User: The target is a recombinase from Bacteroidia, and the binder is a nanobody. What is the site like?

Target sequence: MAGKPNLKKKLDVVFSLFIRLRDARKDGTFKCISCGQIKSFDQADCGHYINRQHMSTRYSEINCNAQCRSCNRFDEGNIQGYRRGLFEKYGVTTVILLESMKNQVNKISEFEYKAMIAYYKKEIKRLKQEKQID

Starting nanobody: EVQLVESGGGVVQPGGSLRLSCAASGFAFRFYDMYWYRQAAGIERELIAAITRSGVASYVDSVKGRFTISRDNSENTMYLQMNSLRAEDTGLYYCATHNPRTGPSEDAYWGQGTLVTVSS

Expert: The site is largely helical. One stretch of the target presents Thr93, Thr94, Leu97, Ser100 and Met101, another presents Ala115, Met116, Tyr119 and Tyr120, and loops add residues such as Ile62, Gln104 and Asn106. Numbering runs sequentially along each chain, without an antibody scheme. All structures and binding outcomes here are predictions, with no measurements behind them. Each step is compared with the working design, the best variant up to that point.

User: What does the replacement P104D do in CDR3?

Expert: The binder's Pro104 rests against target Arg22. With aspartate there, predicted affinity falls sharply, and the nanobody cannot be placed reliably. A negative charge may be unwelcome near target Glu61, or the loop may miss proline's stiffness, but both are only inferences.

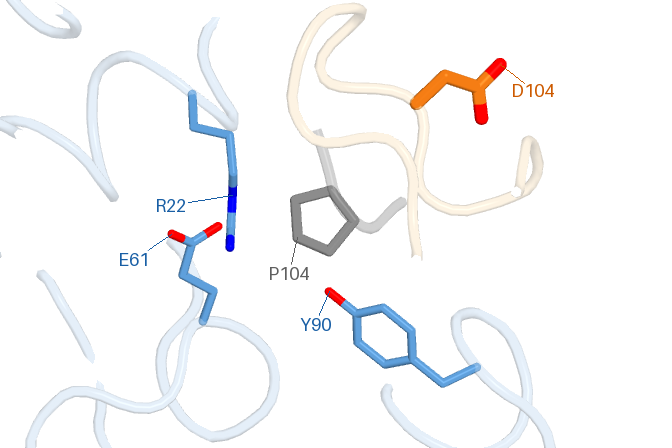
P104D laid onto the earlier design's pose, with the old side chain gray, the new one orange, and target Arg22, Glu61 and Tyr90 blue. Throughout, dashed lines are the polar contacts of just the one model drawn; some don't hold up in repeat predictions, and the text doesn't count them.

User: And the opposite charge, P104R?

Expert: This removes the same proline from beside target Arg22, yet computed binding is about unchanged. Arg104 only brushes target Lys89 and Tyr90. Proline therefore seems dispensable, which points to aspartate itself as the earlier problem. The working design keeps Pro104.

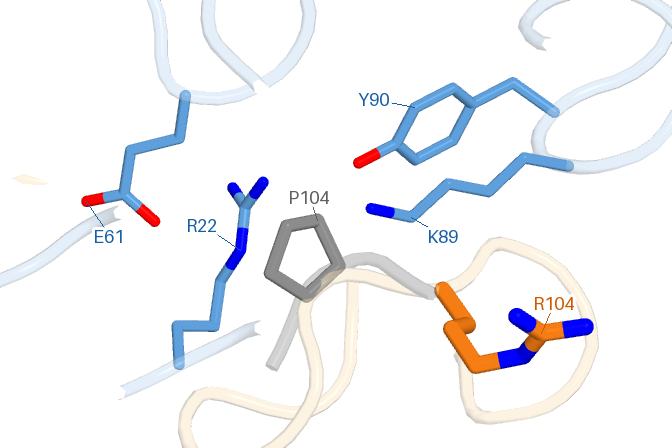
P104R with target Arg22, Glu61, Lys89 and Tyr90.

User: What about Y35I/T52Y?

Expert: Tyr35 in CDR1 lies against target Ile62, and Thr52 in CDR2 against target Met101. The pair is strongly disfavored by the calculation, and no trustworthy binding arrangement emerges. A tyrosine may crowd position 52, or isoleucine may leave a gap at 35; their effects cannot be separated.

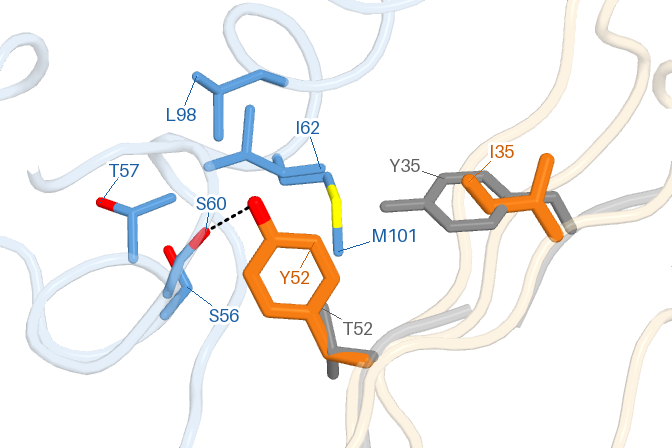
Y35I/T52Y with target Ser56, Thr57, Ser60, Ile62, Leu98 and Met101.

User: How does S58R fare?

Expert: Ser58 in CDR2 sits against target Leu97 and Met101, hydrogen-bonding to the Leu97 backbone and to target Ser100. Predicted affinity is far lower with arginine. The variant's position on the target is uncertain, but such a long, charged side chain probably cannot fit where serine nestles against the helix.

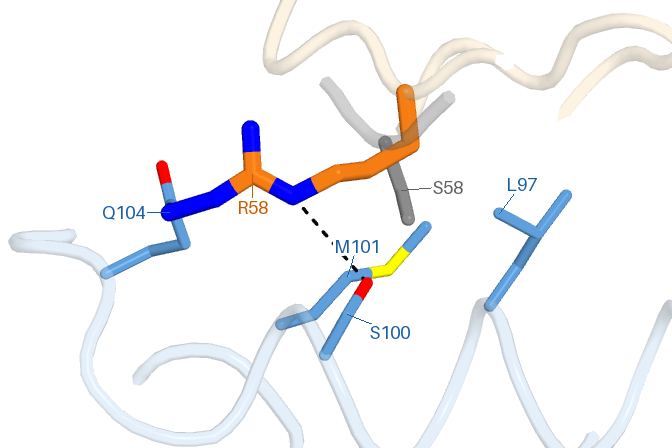
S58R with target Leu97, Ser100, Met101 and Gln104.

User: What happens with A28M in CDR1?

Expert: The binder's Ala28 just grazes target Tyr119. Methionine is expected to reduce affinity. The modelled complex is too uncertain for its contacts to explain why.

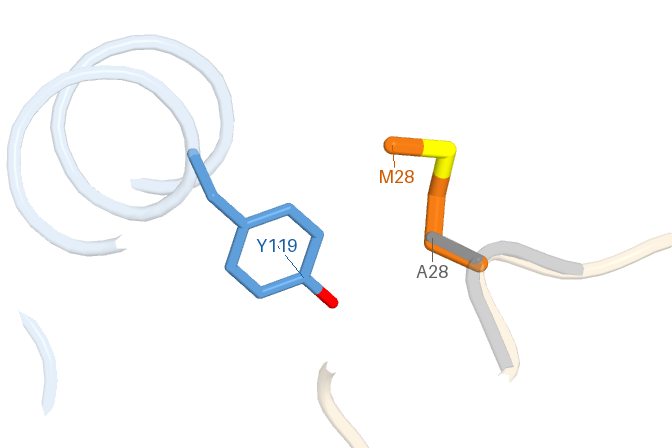
A28M laid onto the earlier design's pose, beside target Tyr119.

User: And F31L, in the same loop?

Expert: The binder's Phe31 covers target Ala115, Met116 and Tyr119. Computed binding goes down steeply with leucine, and the nanobody has no dependable placement. Leucine is also hydrophobic, so the patch may need the breadth and flatness of a phenyl ring.

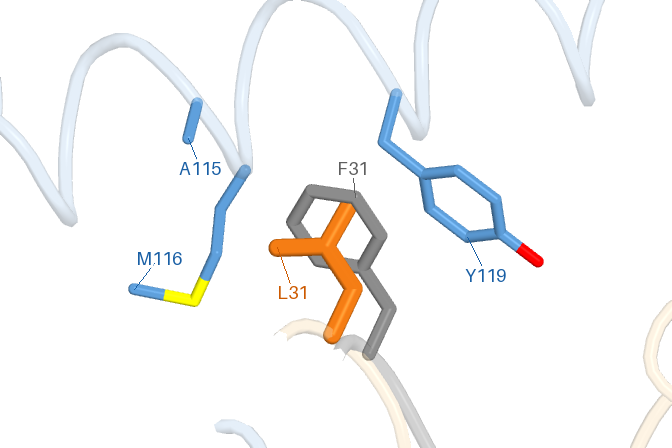
F31L with target Ala115, Met116 and Tyr119.

User: What does G103V/P104V do?

Expert: Both CDR3 residues meet target Arg22, Gly103 only lightly. Predicted affinity falls, so the starting sequence remains the working design. Val103 skims target Lys131, while Val104 makes no lasting contact. Two branched side chains may reshape a turn built from glycine and proline, though neither can be blamed individually.

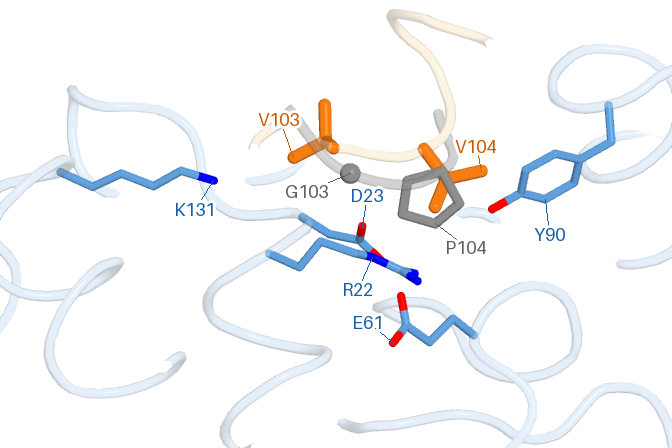
G103V/P104V with target Arg22, Asp23, Glu61, Tyr90 and Lys131.

User: What about A50L in CDR2?

Expert: The binder's Ala50 hardly reaches target Leu97 and Met101. With leucine, predicted affinity rises greatly, and A50L enters the working design. Leu50 presses against both residues, probably filling a hydrophobic space that alanine's methyl group leaves open. Elsewhere, binder Arg101 gains a salt bridge to target Glu130.

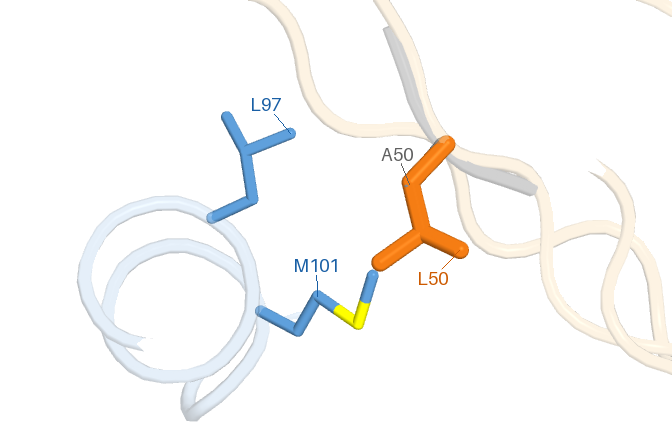
A50L with target Leu97 and Met101.

User: On that background, how does F31Y/P100A fare?

Expert: Binder Phe31 lies on target Ala115, Met116 and Tyr119, while Pro100 in CDR3 lightly touches target Arg22 and Glu61. The calculation strongly disfavors the pair. Tyr31 keeps the ring's partners and hydrogen-bonds to the Ala115 backbone, Ala100 grazes only Glu61, and the Arg101 salt bridge disappears. The hydroxyl may be costly to bury, or CDR3 may loosen without proline. An added hydrogen bond does not guarantee a better design.

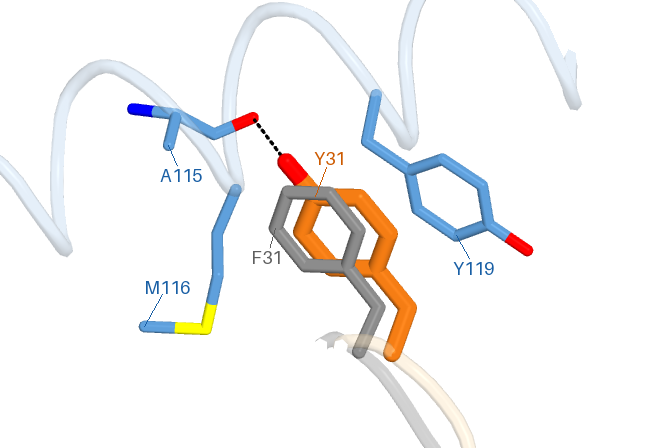
F31Y, from F31Y/P100A, with target Ala115, Met116 and Tyr119.

User: And R30V/P104A?

Expert: Arg30 in CDR1 brushes target Phe111, and in this working design Pro104 leans on target Tyr90. Predicted affinity is much lower. Neither new residue holds a contact with the target, and the binder's Arg101 again loses its salt bridge. Lost packing or a shifted CDR3 could be responsible, but this step isolates neither replacement.

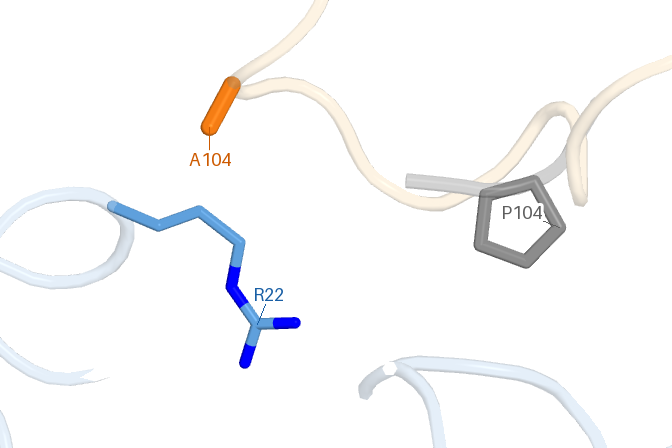
P104A, from R30V/P104A, with the old binder laid onto the new pose and target Arg22 drawn.

User: What does F31Y do alone?

Expert: The binder's phenylalanine starts on target Ala115, Met116 and Tyr119. Computed binding goes down, though less than with F31Y/P100A, suggesting that P100A adds to that loss. Here Tyr31 keeps Ala115 and Tyr119, but loses Met116 and makes no hydrogen bond to the target. With both leucine and tyrosine disfavored, the patch seems to prefer an aromatic ring without a polar tip.

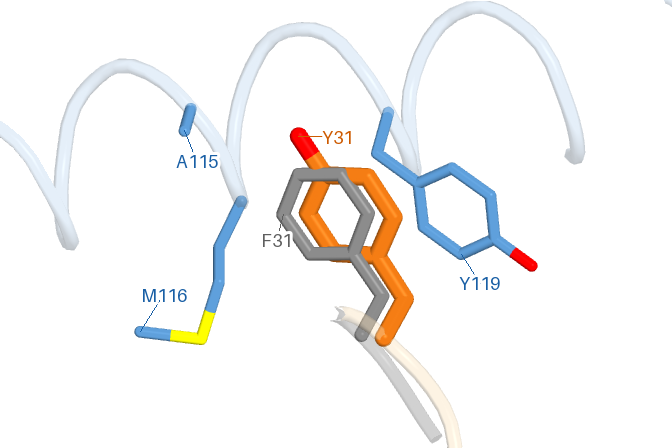
F31Y with target Ala115, Met116 and Tyr119.

User: What about A57T?

Expert: Ala57 in CDR2 uses its backbone to hydrogen-bond with target Gln104. Threonine is expected to reduce affinity, so alanine stays. The bond survives, leaving the loss unexplained by contacts.

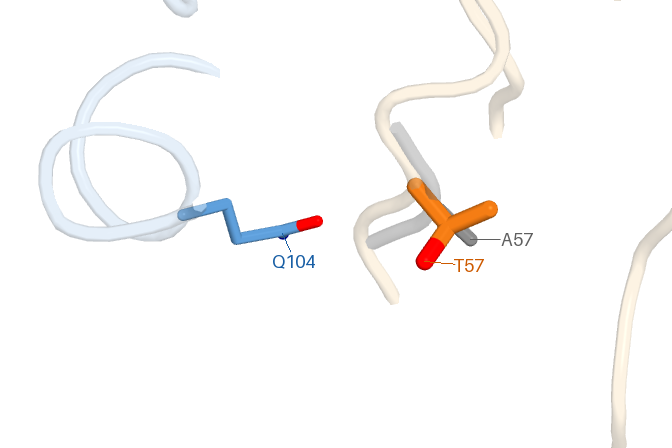
A57T with target Gln104.

User: How does R53Q turn out?

Expert: Arg53 in CDR2 hydrogen-bonds to target Tyr120 and to the backbone of target Tyr59. Predicted affinity is higher with glutamine, and R53Q joins A50L in the working design. Gln53 retains only the Tyr120 bond, while binder Ala28 settles against target Tyr119 and binder Tyr35 against target Ile62. A shorter, neutral side chain may let CDR1 sit closer. The salt bridge from binder Arg101 to target Glu130 is lost here too, so it appears not to be essential.

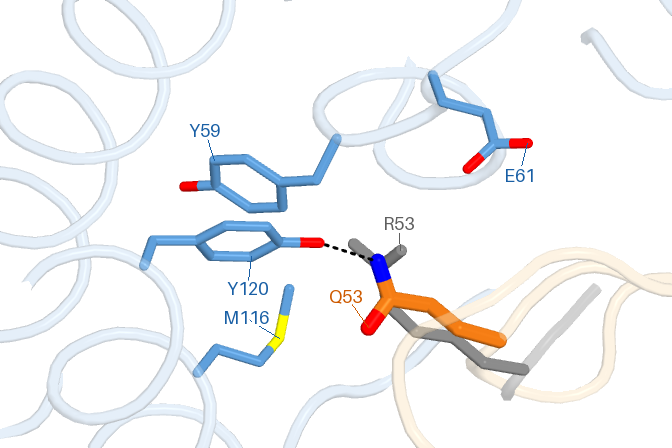
R53Q with target Tyr59, Glu61, Met116 and Tyr120.

User: What follows from S54N/Y59Q?

Expert: In CDR2, Ser54 hydrogen-bonds to target Asn106, and the binder's own Tyr59 grazes target Leu97. The pair is favored by the calculation, and both replacements are carried forward. Asn54 lightly touches target Asn106, Ile108, Glu112 and Met116 without that bond, and Gln59 still only grazes Leu97.

Framework Val60 now rests on Leu97, but binder Ala28 and Tyr35 lose their packing, and binder Tyr32 loses its hydrogen bond to target Tyr119. The nanobody may shift toward Leu97, although these mixed changes do not clearly explain the gain or credit either replacement.

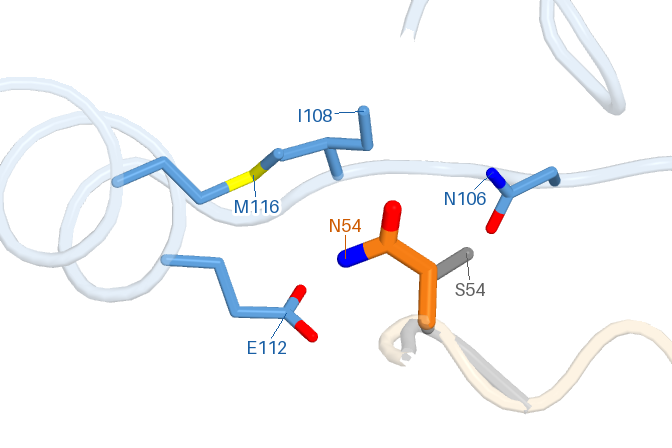
S54N, from S54N/Y59Q, with target Asn106, Ile108, Glu112 and Met116.

User: What does V56I do?

Expert: Val56 in CDR2 sits among target Ser56, Met101, Gln104 and Asn106. Predicted affinity holds about level, and valine is kept. Isoleucine meets the same residues, so there seems to be room for an extra carbon but little reward for it.

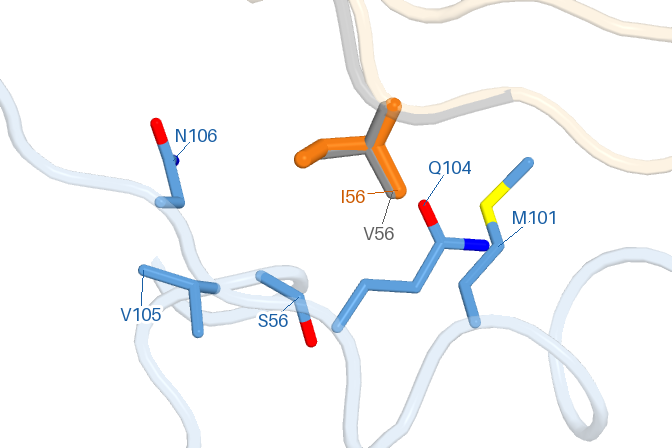
V56I with target Ser56, Met101, Gln104, Val105 and Asn106.

User: And S105I in CDR3?

Expert: The binder's Ser105 has no consistent partner on the target. Computed binding is essentially unchanged, and serine stays. Isoleucine finds no partner either, so its hydrophobic surface presumably adds nothing to the interface.

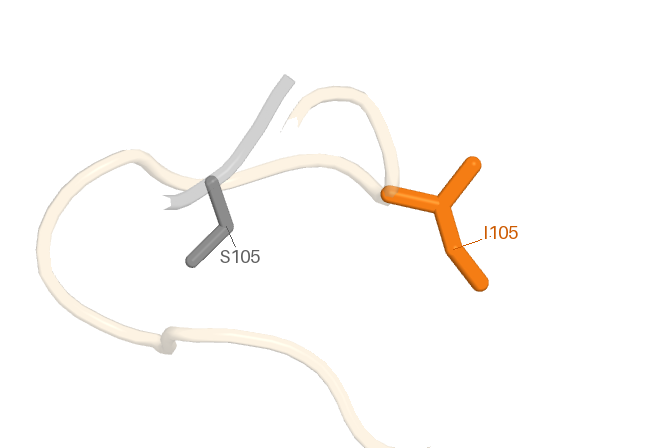
S105I with the old binder laid onto the new pose and no target residue near enough to draw.

User: What about S58A?

Expert: Binder Ser58 still contacts target Leu97 and Met101, with hydrogen bonds to the Leu97 backbone and target Ser100. Predicted affinity is about the same with alanine, so the working design keeps serine. Ala58 preserves the packing without either bond. Taken with S58R, this suggests that small size matters more here than the hydroxyl.

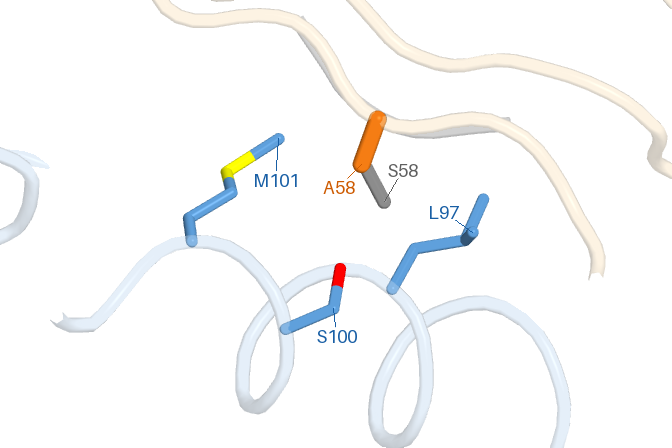
S58A with target Leu97, Ser100 and Met101.

User: Which design ranks highest overall?

Expert: It is A50L/R53Q/S54N/Y59Q, with a confidently modelled interface and far higher predicted affinity than the start.

Its sequence: EVQLVESGGGVVQPGGSLRLSCAASGFAFRFYDMYWYRQAAGIERELIALITQNGVASQVDSVKGRFTISRDNSENTMYLQMNSLRAEDTGLYYCATHNPRTGPSEDAYWGQGTLVTVSS

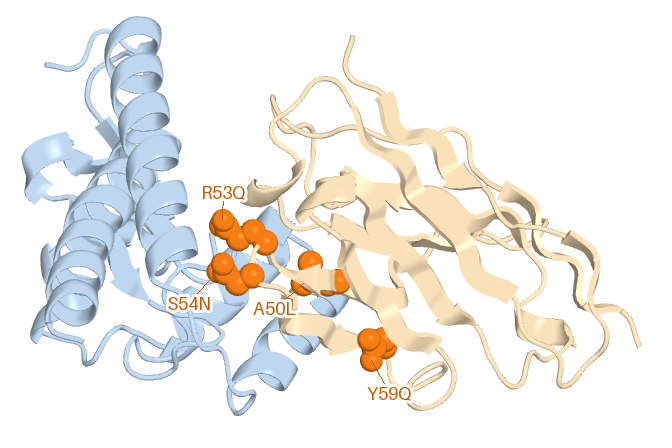
The whole final complex, with the target pale blue, the binder pale orange, and side chains that differ from the start as orange spheres.

User: What does this target want from a binder?

Expert: The predictions favor close hydrophobic cover of target Leu97 and Met101, supplied by CDR2 and the neighboring framework. Leucine at binder position 50 brings the largest gain and, in the final design, also reaches target Ile62. Binder Thr52, Val56 and Val60 share this surface, and framework Leu47 extends it to target Thr93 and Thr94. Position 56 accepts valine or isoleucine, while 58 suits a small residue such as serine or alanine.

On the other helical patch, the calculation prefers phenylalanine at binder position 31 over target Ala115, Met116 and Tyr119, and glutamine at 53 bonded to target Tyr120. It also prefers alanine to threonine at binder position 57, whose backbone bonds to target Gln104, and favors Asn54 with Gln59 as a pair.

In the binder, the predictions argue against arginine at 58, leucine or tyrosine at 31, methionine at 28, aspartate at 104 and the Y35I/T52Y combination. CDR3 touches the target little, yet every paired replacement that removes one of its prolines lowers predicted affinity, so sparse contact does not mean a loop can be changed freely.